Designing a minibinder for the chloroplast ATP synthase epsilon chain

Target sequence: MVLSLCVMAPNRIVWNSEVREIILSTNSGQIGILPNHAPLLAALDMGVLKIRSDKQWSAMALMGGFAMIDNNRVIILVNEAERASEIDPEEARKSFQTAQAELAEAEGRRKLIEANLTFKRAKARLEASTIV

Starting binder sequence: SRFERFLERLIESFDLLERIRKSGDPNAKVISDDGSSDPEELREEMRDELERFRDSEIYAHENQ

Backbone model:
Amino acid sequence: MVLSLCVMAPNRIVWNSEVREIILSTNSGQIGILPNHAPLLAALDMGVLKIRSDKQWSAMALMGGFAMIDNNRVIILVNEAERASEIDPEEARKSFQTAQAELAEAEGRRKLIEANLTFKRAKARLEASTIV
Amino acid sequence: SRFERFLERLIESFDLLERIRKSGDPNAKVISDDGSSDPEELREEMRDELERFRDSEIYAHENQ
């Protein structure tokens, strides 16, 4: 039994294949999806999508979006996505350190919101780059 | 176009949301970006996203 996974951004299809399992990142936590999962519509956090093909895991960083699960069909609509192979681990590590420092120094509502978004993006990219 | 297919999938997501909301199926779930199960909150989030994509000029006239 398999899931039909399609991950789409407005300008490209990021992933399109049959897979055995995915793990979604939401604000209520990580959710594992296996075949015959009940219908689900979820907003995705800035985080990592994990994908299992047979015994091997792949990862990608997602910058928010929505997941629709119905009848073993998984459609993930995202603003931006980067597959782990597209992410330079050294750049991701440096970006994370910079974002963490800027978040710690942010003052004021607008600056704090902006710094937090940058931090979440950098964290997701770093995590995706180190899982595989 | 790829943008048109993306919009179609987003519209399908609205259809699923409405079916979940109306059916009352205890197994079907909705999760908003604050973690709640409130379908109306997720609907608002999806509508904001749809409006953002419709306003995007990057791909609206350059699709081939």

The target is the chloroplastic ATP synthase epsilon chain of Adiantum capillus-veneris, and the site consists mostly of strands with their adjoining loops. The 64-residue binder lays its first helix across target Met8, Pro10, Met68 and Leu77, with salt bridges to target Asp70 and Arg73. A binder strand pairs with the target backbone at Pro39, Leu41 and Ala43, and a second helix covers target Leu41 and Phe66.

All structures and binding outcomes here are computed, and none has been measured. Each design makes one or more swaps in the best binder so far, called the parent sequence.

We begin with Arg52Ala, at a second-helix position with no consistent target contact. Predicted binding is far looser than for the parent sequence, and the binder cannot be placed reliably. The contacts do not explain this, though the arginine may support the binder's own structure.

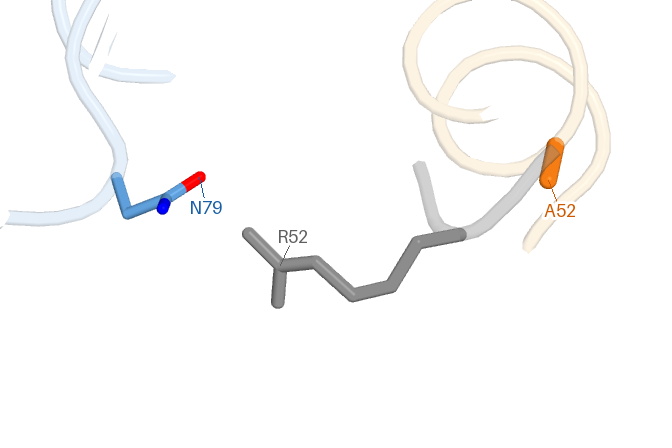
Arg52Ala overlaid on the parent pose near target Asn79, with the old side chain gray, the new one orange and the target blue. Here and below, any dashes link polar atoms that lie close in one sampled model; the text follows the consensus of the predictions, so the two can differ.

Arg9Asp changes a first-helix residue that lies against target Ile75 and Leu77, close to the positive Arg73. This variant is predicted to be a much weaker binder and has no dependable pose. Removing charge repulsion sounds helpful, but aspartate probably cannot cover the hydrophobic pair as arginine's long aliphatic stem does.

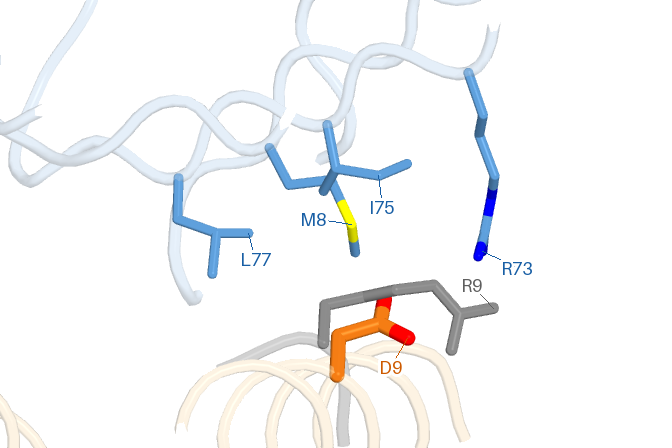
Arg9Asp overlaid on the parent pose, with target Met8, Arg73, Ile75 and Leu77.

Arg2Ile/Phe6His alters the start of the first helix. Arg2 grazes target Pro10, Asn11 and Arg12, while Phe6 rests on target Met8, Ala9, Pro10 and Leu77. In prediction this looks like an improvement, and it becomes the parent sequence. Ile2 settles against target Asn11 and Arg12, His6 keeps phenylalanine's partners, and binder Ser13 replaces Glu12 against target Met68. Closer packing at position 2 may help, but neither swap is tested alone.

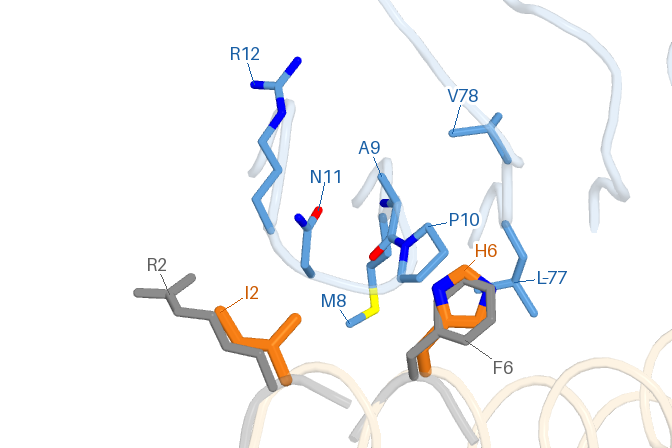
Arg2Ile/Phe6His with target Met8 through Arg12 and Leu77.

In Phe3Val/Leu42Phe/Glu49Ala, the old Phe3 shares a backbone hydrogen bond with target Pro10. On the second helix, Leu42 touches target Leu41 and Phe66, and Glu49 also meets Phe66. Computed binding strength is far lower than the parent's. Val3 only skims Pro10, Phe42 adds target Ala42 and Ala43, and Ala49 still reaches Phe66, although binder Glu45 no longer does. The lost contacts may outweigh the new ones.

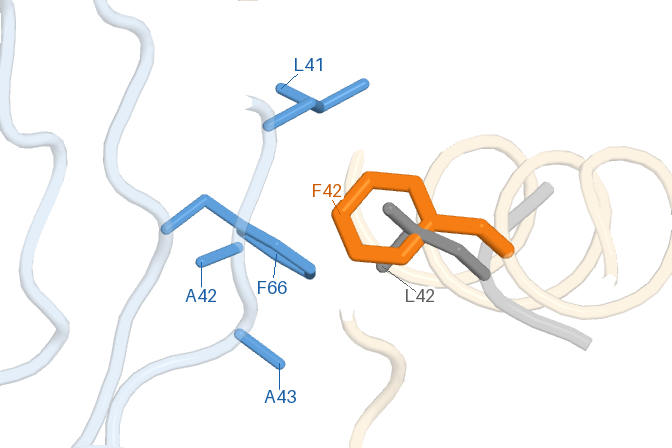
Leu42Phe with target Leu41, Ala42, Ala43 and Phe66.

Asp33Leu sits in the loop after the binder strand, where the backbone hydrogen-bonds to target Asn27. Binding is predicted to be tighter, so the swap is carried forward. Leu33 keeps that bond and adds packing against target Ala43 and Asp45, while binder Leu42 also reaches Ala43. Leucine likely buries more surface and removes a negative charge near the target's Asp45.

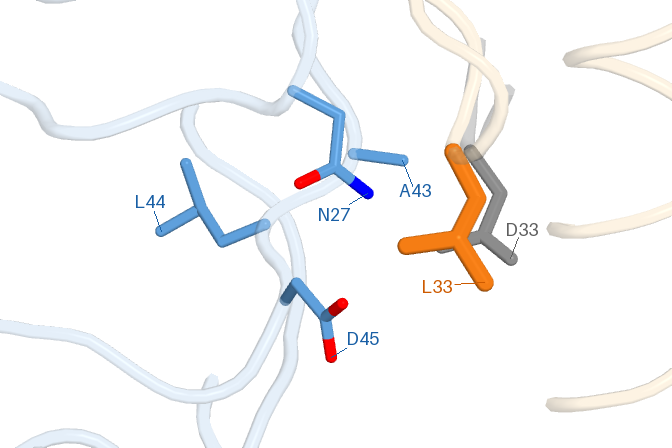
Asp33Leu with target Asn27, Ala43, Leu44 and Asp45.

Leu16Ser/Ile31Lys/Leu33Phe replaces that new leucine and two other aliphatic residues. First-helix Leu16 contacts target Leu41, Met68 and Asp70, and Ile31, on the paired strand, contacts target Thr26, Leu40 and Ala42. The modelled result looks like a large step backward, with no trustworthy placement. Putting polar groups at two hydrophobic contacts is a plausible cause, though the bulk of Phe33 could contribute.

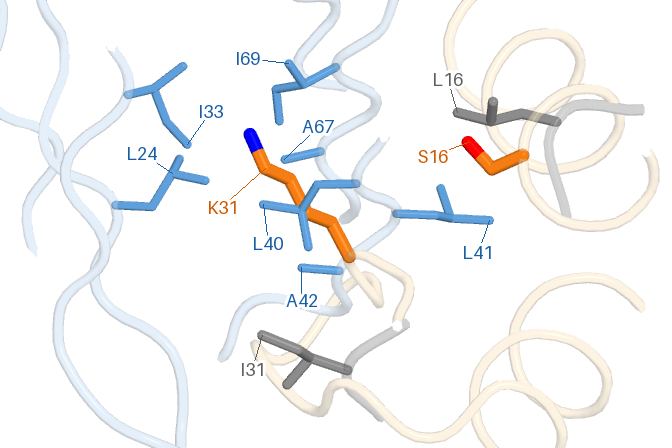
Leu16Ser/Ile31Lys overlaid on the parent pose, with target Leu40, Leu41, Ala42 and Ile69.

His6Lys exchanges the ring lying on target Met8, Ala9, Pro10 and Leu77 for a flexible, charged chain. We expect far looser binding than the parent's. Lys6 retains only Met8, and contacts with target Met68, Thr26 and Asp45 are lost elsewhere. This largely nonpolar patch seems to prefer a flat ring, which both histidine and phenylalanine supply.

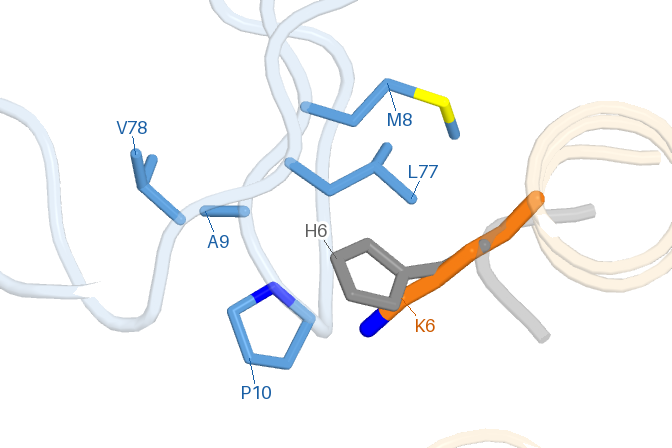
His6Lys with target Met8, Ala9, Pro10 and Leu77.

Leu17Phe enlarges a first-helix residue that touches target Leu41. As a variant of the parent sequence, it is a much weaker predicted binder. Phe17 reaches target Pro39 and Leu40 as well, but binder His6 loses target Ala9, Arg9 loses target Ile75, and Glu12 loses its salt bridge to target Arg73. The ring probably shifts the helix, so a local gain costs contacts along its length.

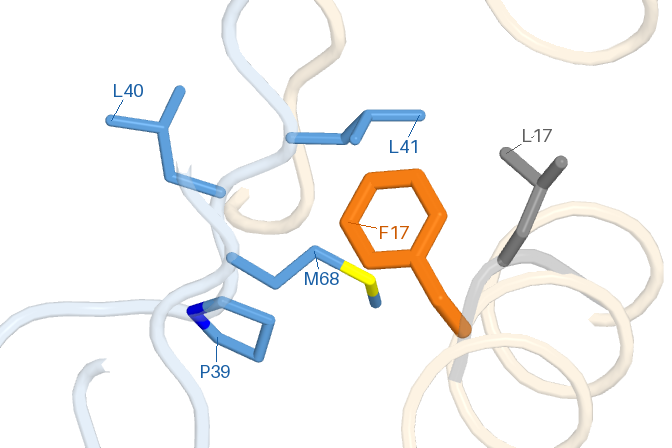
Leu17Phe with target Pro39, Leu40, Leu41 and Met68, the parent overlaid on the new pose.

Arg9Asn/Gly35Glu changes the arginine over target Ile75 and Leu77, plus a loop glycine that brushes target Asn27 and Ser28. The prediction looks like a major setback, and the pose is uncertain. Shortening position 9 may again uncover the hydrophobic pair, although losing glycine's backbone freedom could also matter.

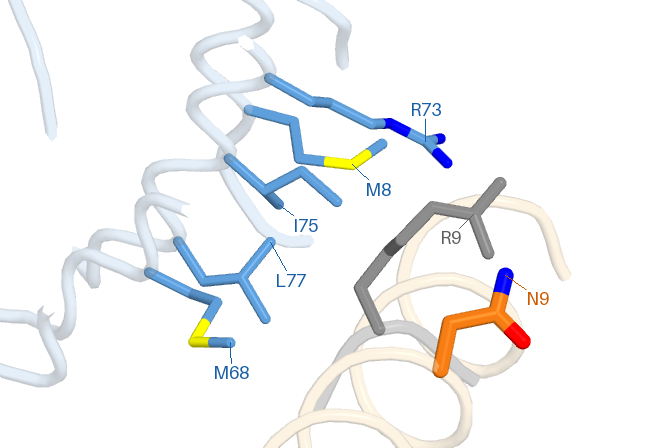
Arg9Asn with target Arg73, Ile75 and Leu77.

Ile2Glu/His6Phe/Lys29Arg involves Ile2 on target Asn11 and Arg12, His6 on the patch around target Pro10, and strand residue Lys29, whose backbone pairs with target Pro39 and Leu41. Predicted binding strength seems about level with the parent's, and the parent stays. Glu2 keeps only Asn11, while Phe6 and Arg29 preserve their predecessors' contacts and binder Ile31 loses target Thr26. These swaps appear tolerated, though opposing effects could cancel.

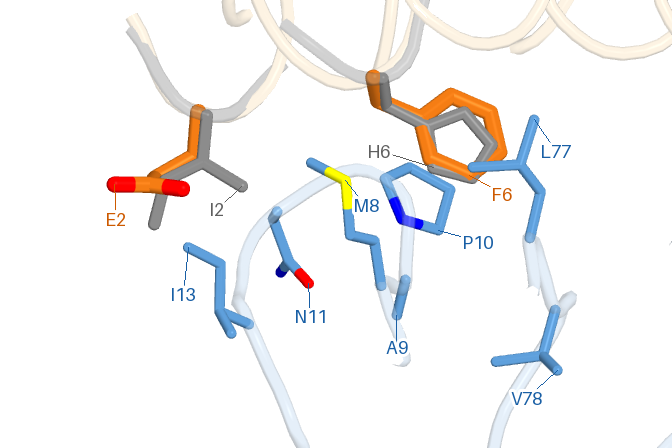
Ile2Glu/His6Phe with target Met8, Pro10, Asn11 and Leu77.

Met46Tyr changes a second-helix residue nestled against target Leu41 and Phe66. Modelled binding is far looser. Tyr46 touches the same two residues, so the contacts offer no explanation. Perhaps flexible methionine fits a space that a rigid ring with a hydroxyl cannot fill comfortably.

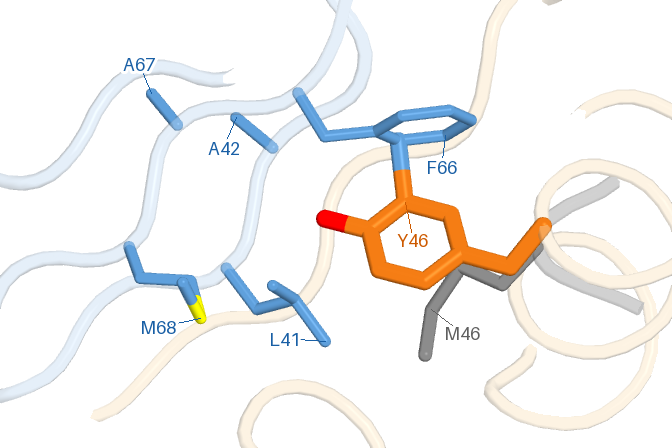
Met46Tyr with target Leu41, Phe66 and Met68.

Lys29Met/Met46Thr replaces that same methionine and the strand lysine paired with target Pro39 and Leu41. The variant is computed to be a much weaker binder, without a reliable pose. Short, branched threonine may underfill the space and destabilize the helix, but its effect cannot be separated from the loss of lysine.

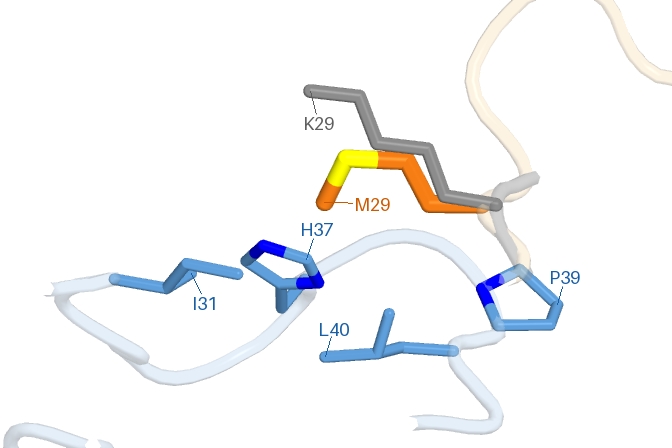
Lys29Met with target Ile31, His37, Pro39 and Leu40.

Ser13Glu/Lys29Glu puts acids at a first-helix serine touching target Met68 and at the backbone-paired lysine. In prediction it looks like a big step backward, and no convincing complex forms. Glutamate may be too large or polar beside Met68, or the charge reversal on the strand may be costly.

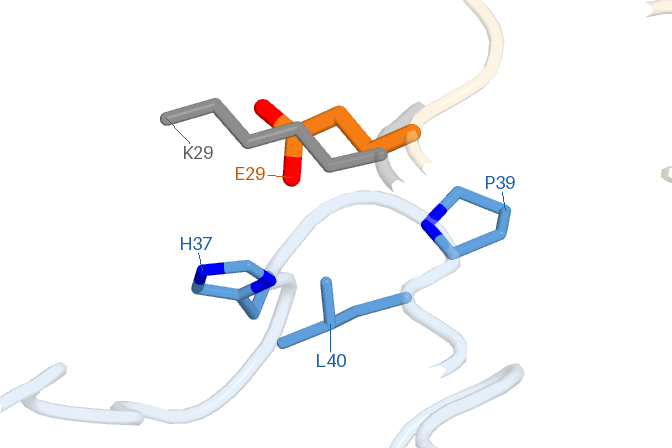
Lys29Glu with target His37, Pro39 and Leu40.

Leu33Gln/Gly35Tyr reworks the loop, where Leu33 lies on target Ala43 and Asp45 and Gly35 grazes target Asn27 and Ser28. Expected binding strength is far below the parent's. Tyr35 now rests on both its neighbours and hydrogen-bonds to the Asn27 backbone. Gln33, however, loses Asp45, while binder Ile31 and Leu42 lose target Thr26 and Ala43, respectively. The new loop contacts apparently fail to repay the lost packing.

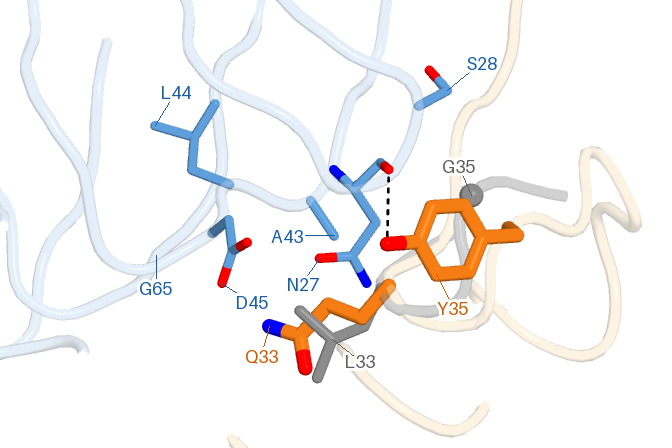
Leu33Gln/Gly35Tyr with target Asn27, Ser28, Ala43 and Asp45.

Lys29Ser/Leu42Val shortens the backbone-paired lysine and the leucine touching target Leu41, Ala43 and Phe66. Binding is predicted to be far looser, and the binder's position is unresolved. Valine may not span the three target residues, though the serine could share the blame.

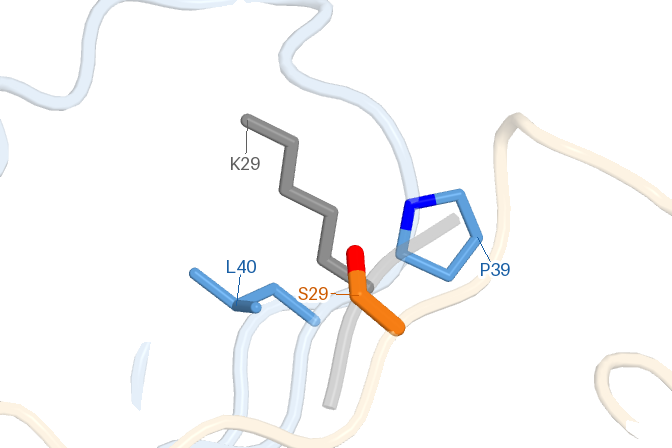
Lys29Ser with target Pro39 and Leu40.

Arg5Ile/Lys29Arg/Phe53Leu touches both helices and the strand. Arg5 skims target Met8 and Ile13, Lys29 pairs with target Pro39 and Leu41, and Phe53 rests on target Pro10. This variant is a stronger predicted binder and becomes the parent sequence. Ile5 packs against Met8 and Arg29 keeps the backbone bonds, while Leu53 scarcely reaches Pro10 and binder Glu12 loses its salt bridge. The new hydrophobic contact is a plausible benefit, but no swap is isolated.

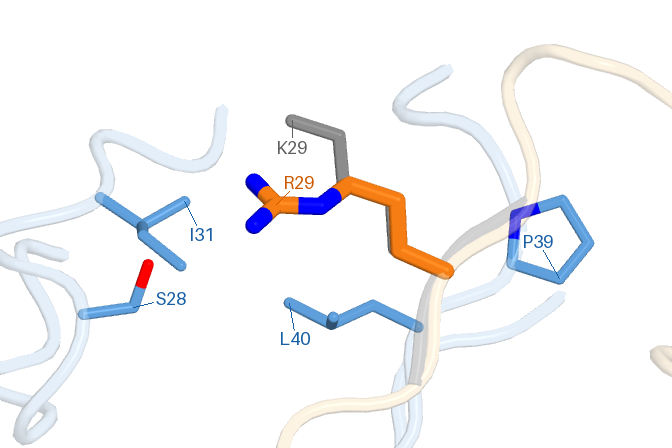
Lys29Arg with target Ser28, Ile31, Pro39 and Leu40.

The best design overall carries Arg2Ile/Arg5Ile/Phe6His/Lys29Arg/Asp33Leu/Phe53Leu. It has a confidently modelled interface and is predicted to bind far better than the starting binder.

Final sequence: SIFEIHLERLIESFDLLERIRKSGDPNARVISLDGSSDPEELREEMRDELERLRDSEIYAHENQ

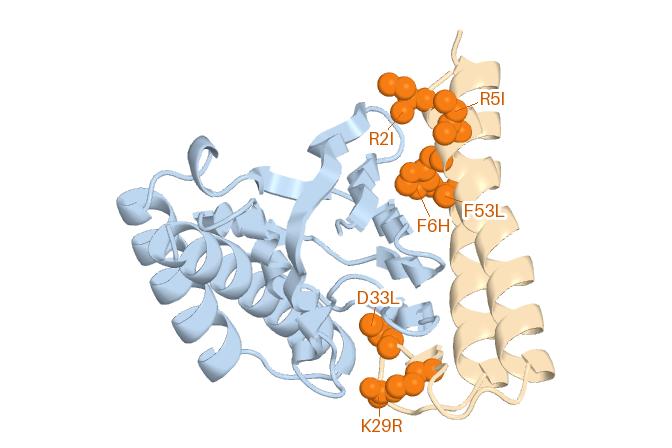
The final complex, with the target pale blue, the binder pale orange and the changed side chains as orange spheres.

Along the first helix, the predictions favor a ring at binder position 6 over target Met8, Pro10 and Leu77, and a long side chain such as arginine at 9 over target Ile75 and Leu77. In the final model, His6 also hydrogen-bonds to the backbone of target Ala9, and Arg19 keeps its salt bridge to target Asp70. Leucines at 16 and 17 cover target Leu41. Isoleucines at 2 and 5 accompany predicted gains, though only in combined swaps.

On the strand, the favored designs keep the backbone pairing, with lysine or arginine at 29 and isoleucine at 31. Leucine at 33, against target Ala43 and Asp45, is the one gain traced to a single swap. On the second helix they retain Leu42 and Met46 against target Leu41 and Phe66, along with Arg52, which hydrogen-bonds to target Asn79 in the final model.

The predictions argue against lysine at 6, aspartate at 9, alanine at 52 and aromatic bulk at 17 or 46. Less directly, they disfavor shrinking the hydrophobic contacts, making them polar, or replacing Gly35. Overall, they favor added nonpolar packing that leaves the existing fit undisturbed.